The target was the AroM protein from Bacillales, with the sequence: MRHSKIAIVTIGQAPRKDMAEDIQQLREAGLQVQEVGVLDLLSPSEIATLAPSSVDTDILVTLLTNGQQVKLSKQKLMPYIQTCISNLHEFTWVLLMCTGDFTNKLPFKNLLLPDRMMINLVKGLQTELVLGLIGPEPDQQTTVAEKWQKAQFAVSFSASSPYHFNAQDLLTKAQQLEDHGADLLILDCMGYSTTMKNTIKDKLNIPIIVPREAVFTILKAIC

The starting binder was a nanobody (VHH), numbered sequentially along its chain: QVQLQESGGGLVQPGGSLRLSCSASGSGYAIAIMGWYRQALGKQRELVANIKSNGRTKYIDSVKGRFTISRDNAKNMVYLQMNSLKPEDTAVYFCNAKAYDRLEVGPPYDYWGQGTQVTVSS

Structure prediction before any mutation:
């Protein structure tokens, strides 16, 4: 019997202390997990060169090991992501811990993309949903919304960072989206936890998807 | 654009009933909430009831137990069954829809019908 060997790739730095409990649960389920950070070998000055410029429209948000949230240009980061993943072909699966849209940009056969997984999961639920989206930063609104709109969903967006977590802010934003008619709330970043969902779920009357929770549940089921 | 057309208003005796209907038409929008507001002479427009696409309803206290809102998502219709009508229910009733533009991001737009008069008097 062979246990599945899983690489968990953060677009920031590994290990992700904020995910440690969830990653441990994967190991307790029998998965062999290695954490890898795209930025692990970069100095602070090299990381600073990856910050978005005024012409960057696709912005990713992640966490460094010192606890800092950083904004990165997806375009500038892409070569580092490609190099990192290309070195992981011996793993059964490589999970990119980002809900960004990487469709057709990372052609690796063993790569799991949370954005693709979540879009298809939601399409499997119902076709005519109004989605309430919450992401880390306001300047991600256009990019996050566009991937769901391409999947034919009507959307609204608010920002409440998982890396500067404030339960009351998250609740206020979630309630506003529900009051505006959202059918389903999506905390659209791999940084959101089940614990964060649990601080708000009893005060809402719509279901909430946490991509990390969903993806890790699927991994445990198929591996 | 979402266009709303109301019907079903009229004159009725106290204790009577009316059923208001509203159809919504338009393309490029997802209609998330439909509802009814009313405006009595000299007063501000107020919510009466609304209903989300998932069937969840909200009513103001003065109409609970007397009014029932319902929605047919396939036909984009909303209905308000008004029973046990009182003179204080006399108002112009406006259909409302909150709808998301499928190509935009942001809060939904409010769309309004032209209104239908409901008069409760002997």
């Amino acid at each position: 019997m062979r246990h599945s060997k899983i690489a968990i790739v953060t677009i920031g730095q590994a290990p992700r202390k904020d995910m440690a409990e969830d990653i441990q649960q994967l190991r307790e389920a029998g998965l062999q997990v290695q954490e890898v950070g795209v930025l692990d070998l970069l100095s602070p000055s090299e990381i600073a060169t990856l910050a978005p410029s005024s012409v960057d429209t696709d912005i990713l948000v992640t966490l460094l090991t010192n606890g800092q949230q950083v904004k990165l240009s997806k375009q500038k980061l892409m070569p580092y992501i490609q190099t990192c993943i290309s070195n992981l072909h011996e793993f059964t699966w490589v999970l990119l811990m980002c809900t960004g849209d990487f469709t057709n940009k990372l052609p690796f056969k063993n790569l799991l993309l949370p954005d693709r997984m979540m879009i298809n999961l939601v399409k499997g639920l119902q076709t005519e949903l109004v989605l309430g989206l919450i992401g880390p930063e306001p300047d991600q609104q256009t990019t996050v919304a566009e991937k769901w709109q391409k999947a034919q969903f009507a959307v609204s967006f608010s920002a409440s960072s998982p890396y500067h977590f404030n339960a009351q802010d998250l609740l206020t934003k979630a309630q506003q989206l529900e009051d505006h008619g959202a059918d389903l709330l999506i905390l659209d970043c791999m940084g959101y936890s089940t614990t964060m969902k649990n601080t708000i779920k009893d005060k809402l009357n719509i279901p909430i998807i946490v991509p990390r929770e969903a993806v890790f549940t699927i991994l445990k089921a198929i591996c | 654009q979402v266009q709303l057309q109301e019907s079903g208003g009229g004159l009725v005796q106290p204790g009577g009933s009316l059923r208001l209907s509203c159809s919504a038409s338009g393309s490029g929008y997802a209609i998330a909430i439909m509802g009814w507001y009313r405006q009595a002479l000299g007063k501000q427009r107020e919510l009466v009831a609304n209903i989300k696409s998932n069937g969840r309803t909200k009513y103001i206290d003065s109409v609970k137990g007397r009014f029932t809102i319902s929605r047919d998502n396939a036909k984009n219709m909303v209905y308000l069954q008004m029973n046990s009508l009182k003179p204080e229910d006399t108002a112009v009733y406006f259909c409302n829809a909150k709808a998301y533009d499928r190509l935009e991001v942001g809060p939904p737009y409010d769309y309004w019908g032209q209104g239908t008069q409901v008069t409760v008097s002997s």

All structures and binding outcomes described here came from computational prediction, and none was measured.

The first round changed K to R at position 98, in the binder's CDR3, and binding was expected to be far weaker than for the starting design, which served as the initial baseline. K98 had made no consistent contact with the target, and the R98 variant could not be placed on it with confidence. The contacts did not explain why a mutation that kept the positive charge cost so much.

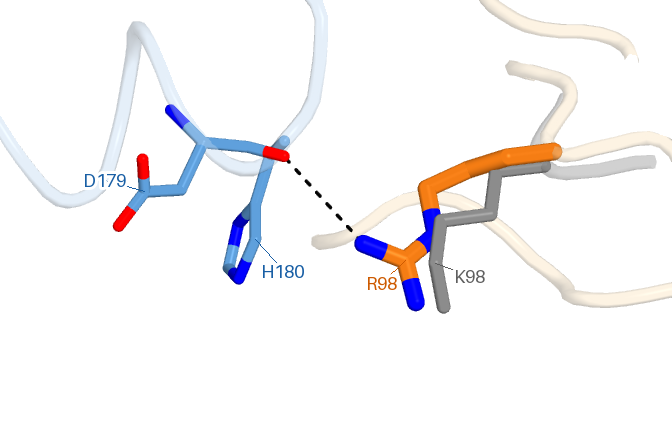
K to R at binder position 98, with the old side chain in gray, the new one in orange, and target residues D179 and H180 in blue. Here and below, any dashes link polar atoms that lie close in one sampled model; the text follows the consensus of the predictions, so the two can differ.

In round two, V to L at position 105 of CDR3 probably lowered affinity sharply, according to the model. V105 had rested against the target's helical residues Q141 and A145, whereas leucine yielded no reliable complex. Leucine is also hydrophobic but reaches farther and branches differently, so it may have fitted poorly against the helix. Valine was retained.

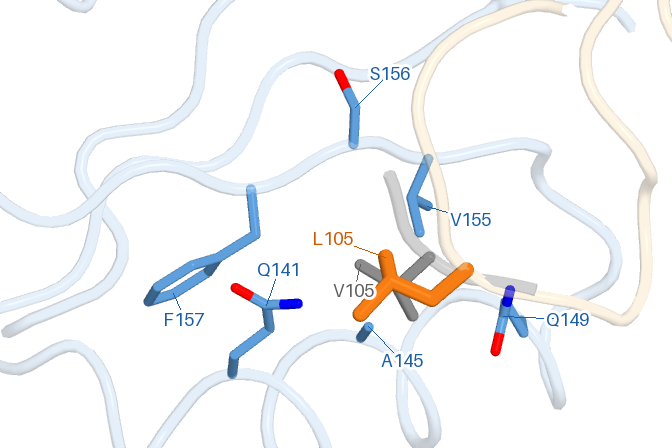
V to L at binder position 105, shown with target residues Q141, A145, Q149 and V155 to F157.

Round three, P to N at position 108 of CDR3, seemed to hurt predicted binding severely. P108 had packed against the target's H180, and with asparagine the binding mode became uncertain. Proline offers a nonpolar ring and restrains the backbone, and the loss of either property could have mattered. The baseline did not change.

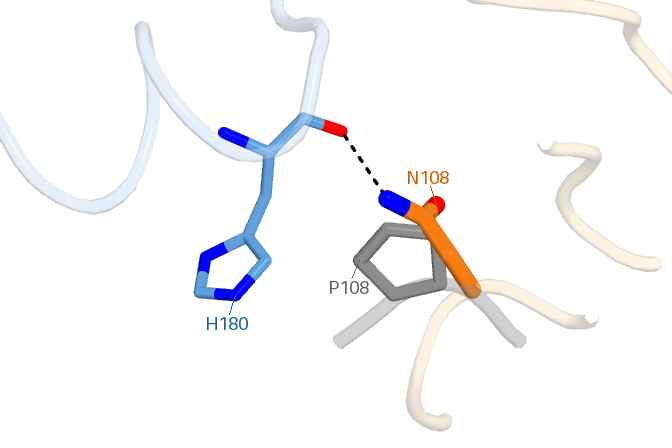
P to N at binder position 108, shown with target residue H180.

With V to P at position 105 in round four, the modelled interaction with the target was weakened. Proline still lay against the target's A145 but lacked valine's contact with Q141. Together with the leucine result, this suggested that the site depended on valine's particular shape or backbone preference as well as its nonpolar character. The mutation was not adopted.

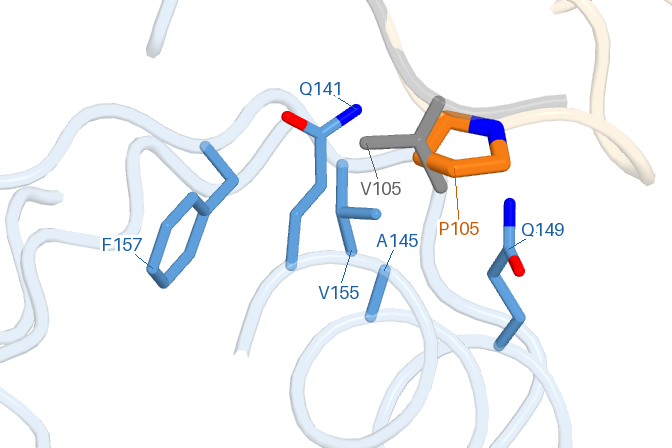
V to P at binder position 105, shown with target residues Q141, A145, Q149, V155 and F157.

Round five changed A to V at position 32 in CDR1, and recognition of the target was predicted to deteriorate greatly. A32 had sat against G181 in a target loop, but no dependable arrangement emerged for the valine variant. Glycine lets a partner approach the backbone closely, so there may have been no room for two extra methyl groups. Alanine stayed.

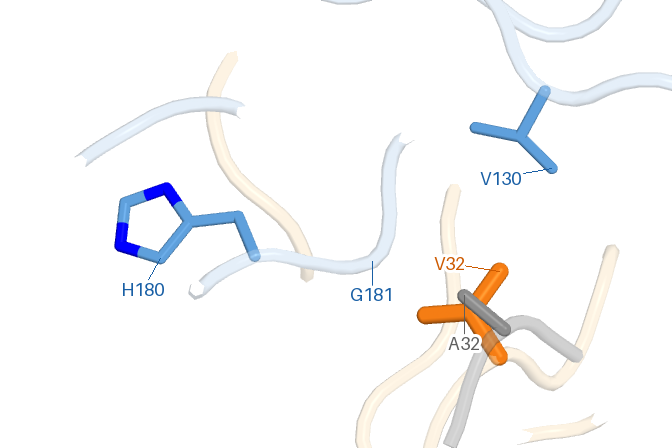
A to V at binder position 32, shown with target residues V130, H180 and G181.

For R to N at position 102 of CDR3, in round six, binding was expected to be much weaker than the baseline's. R102 had formed a salt bridge with the target's loop residue E128, and the asparagine variant had no well-defined placement. A short, neutral amide presumably gave up that charge pair while offering nothing in exchange. The starting design remained the baseline.

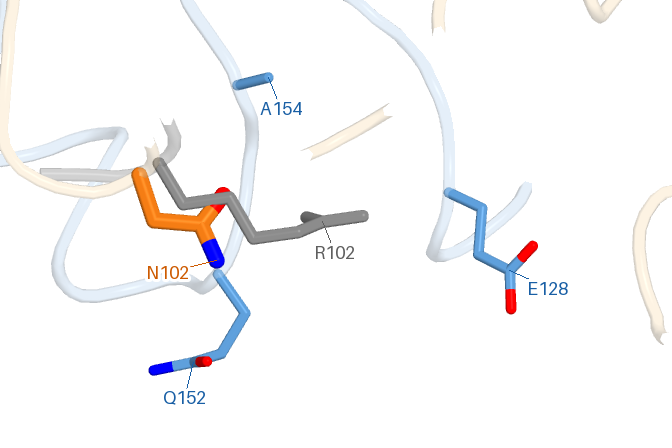
R to N at binder position 102, shown with target residues E128, Q152 and A154.

In round seven, the model indicated that R to Y at position 102 probably boosted affinity. The salt bridge to E128 disappeared, and tyrosine instead lay across the target's Q152, F153 and A154, where a loop runs into a strand. Elsewhere in CDR3, V105 gained packing against the target's S156 and F157, and G106 formed a backbone-to-backbone hydrogen bond with the target's V155. The broad ring and the closer fit along the strand apparently outweighed the lost charge pair. This variant became the baseline.

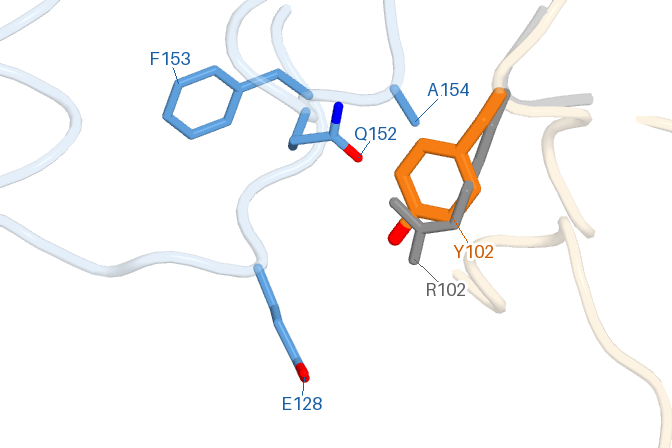
R to Y at binder position 102, shown with target residues E128, Q152, F153 and A154.

Round eight, S to R at position 53 in CDR2, appeared to help predicted binding greatly. Serine had made a hydrogen bond to the target's D183. Arginine formed a salt bridge with that residue and also donated a hydrogen bond to the backbone of the target's E128, so its length and charge seemed well suited to linking two target loops. The binder's V105 lost its contact with the target's F157, which did not prevent the gain. R53 was carried forward with Y102 as the new baseline.

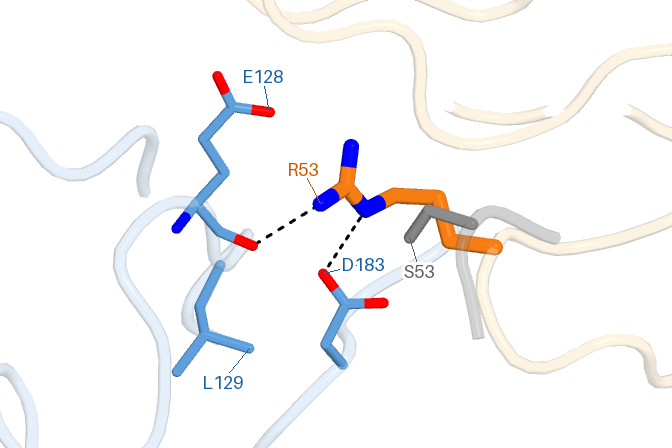
S to R at binder position 53, shown with target residues E128, L129 and D183.

With A to N at position 32 in round nine, the computed interaction was greatly weakened. Whereas alanine had simply packed against the target's G181, asparagine touched V130 and formed hydrogen bonds to the G181 backbone and to D183. Meanwhile, the binder's Y100 lost its packing against the target's S156. The added contacts did not explain the outcome, but as with valine, a larger residue may have crowded a close-fitting spot. The baseline kept A32.

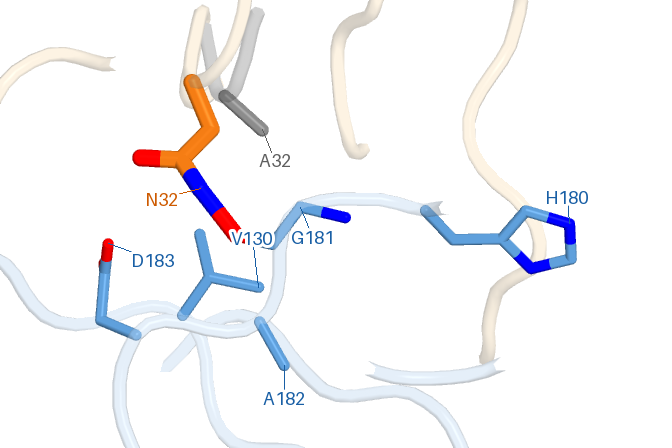
A to N at binder position 32, shown with target residues V130 and H180 to D183.

Round ten changed G to L at position 106 of CDR3, and recognition was forecast to deteriorate markedly. Glycine's main-chain hydrogen bond with the target's V155 was lost, and leucine found no lasting contact in its place. The binder's Y100 also lost a contact with the target's A154. Glycine may have permitted a backbone conformation, or a close approach to the strand, that leucine could not reproduce. The mutation was discarded.

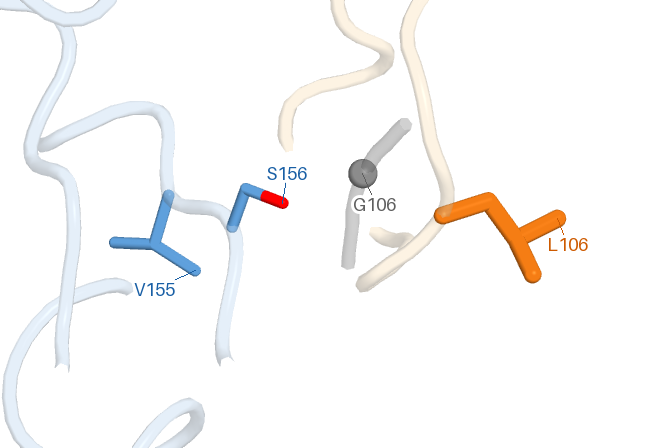
G to L at binder position 106, shown with target residues V155 and S156.

For R to N at position 53, in round eleven, expected binding was weaker than the baseline's. Asparagine only grazed the target's D183, replacing neither the salt bridge nor the hydrogen bond to the E128 backbone. Polarity alone seemed insufficient without arginine's reach and positive charge, and R53 was kept.

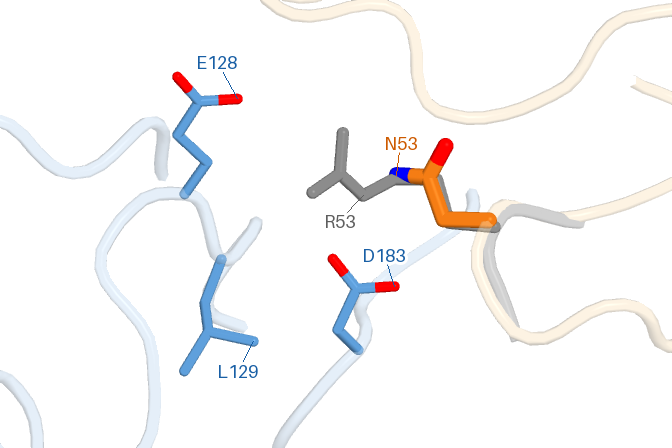
R to N at binder position 53, shown with target residues E128, L129 and D183.

In round twelve, Y to N at position 102 probably lowered affinity, by the model's estimate. Tyrosine's packing across the target's Q152, F153 and A154 gave way to glancing contacts with Q149 and A154. As in round six, asparagine appeared too small and polar to engage this region well. Y102 remained in the baseline.

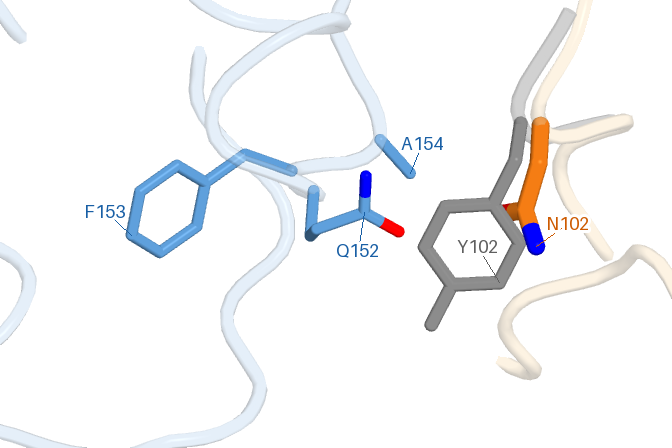
Y to N at binder position 102, shown with target residues Q152, F153 and A154.

Round thirteen, R to H at position 53, seemed to hurt predicted binding. Arginine's links to the target's E128 and D183 were lost, and histidine made no persistent contact. Histidine is shorter and mostly uncharged at neutral pH, so the result agreed with the serine and asparagine variants in pointing to a need for a long, cationic side chain. The baseline stood.

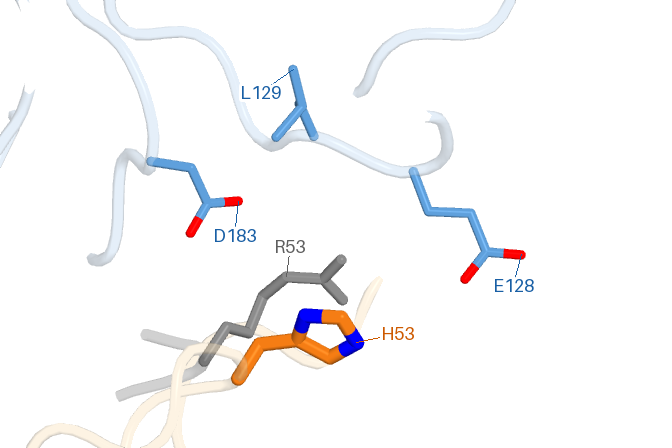
R to H at binder position 53, shown with target residues E128, L129 and D183.

With Y to M at position 102 in round fourteen, the modelled interaction was preserved at about the baseline's level. Methionine covered the same target residues as tyrosine, Q152, F153 and A154, and the binder's V105 regained contact with the target's F157. This implied that the patch called for a sizeable, largely nonpolar side chain that need not be aromatic. With no clear gain, tyrosine was retained.

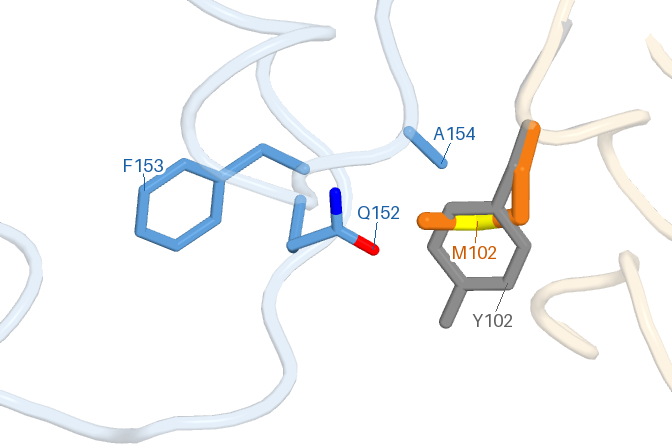
Y to M at binder position 102, shown with target residues Q152, F153 and A154.

The best design overall combined S to R at position 53 with R to Y at position 102, and was predicted to bind far better than the starting nanobody, with a confidently modelled interface. Its sequence was: QVQLQESGGGLVQPGGSLRLSCSASGSGYAIAIMGWYRQALGKQRELVANIKRNGRTKYIDSVKGRFTISRDNAKNMVYLQMNSLKPEDTAVYFCNAKAYDYLEVGPPYDYWGQGTQVTVSS

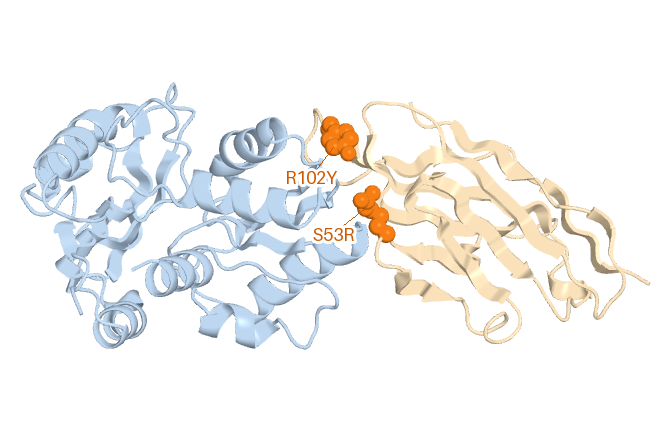
The whole final complex, with the target in pale blue, the binder in pale orange, and the mutated side chains R53 and Y102 as orange spheres.

Taken together, the predictions favored a binder whose CDR3 lay along the target strand from A154 to F157, while CDR1 and CDR2 engaged the region from E178 to D183. The binder's Y100 joined these areas, packing against the target's V130, A154, V155, S156 and H180 and forming a hydrogen bond to the H180 backbone. Around it, binder I33 rested on target H180 and G181, and binder K52, R56 and E104 made hydrogen bonds with target E178, N205 and Q149, respectively. These binder positions were never varied, so their side-chain preferences remained untested.

Among the positions explored, the predictions favored a long, positively charged arginine at 53 to span the target's D183 and E128 backbone, and a large packing residue at 102, either tyrosine or methionine, to cover Q152 to A154. They also favored keeping the small alanine at 32, the compact valine at 105, glycine at 106 for backbone pairing, proline at 108 against H180 and, for unclear reasons, lysine at 98. The changes to avoid were added bulk at 32 or 106, leucine or proline at 105, shorter polar residues at 53, asparagine at 102 or 108, and arginine at 98.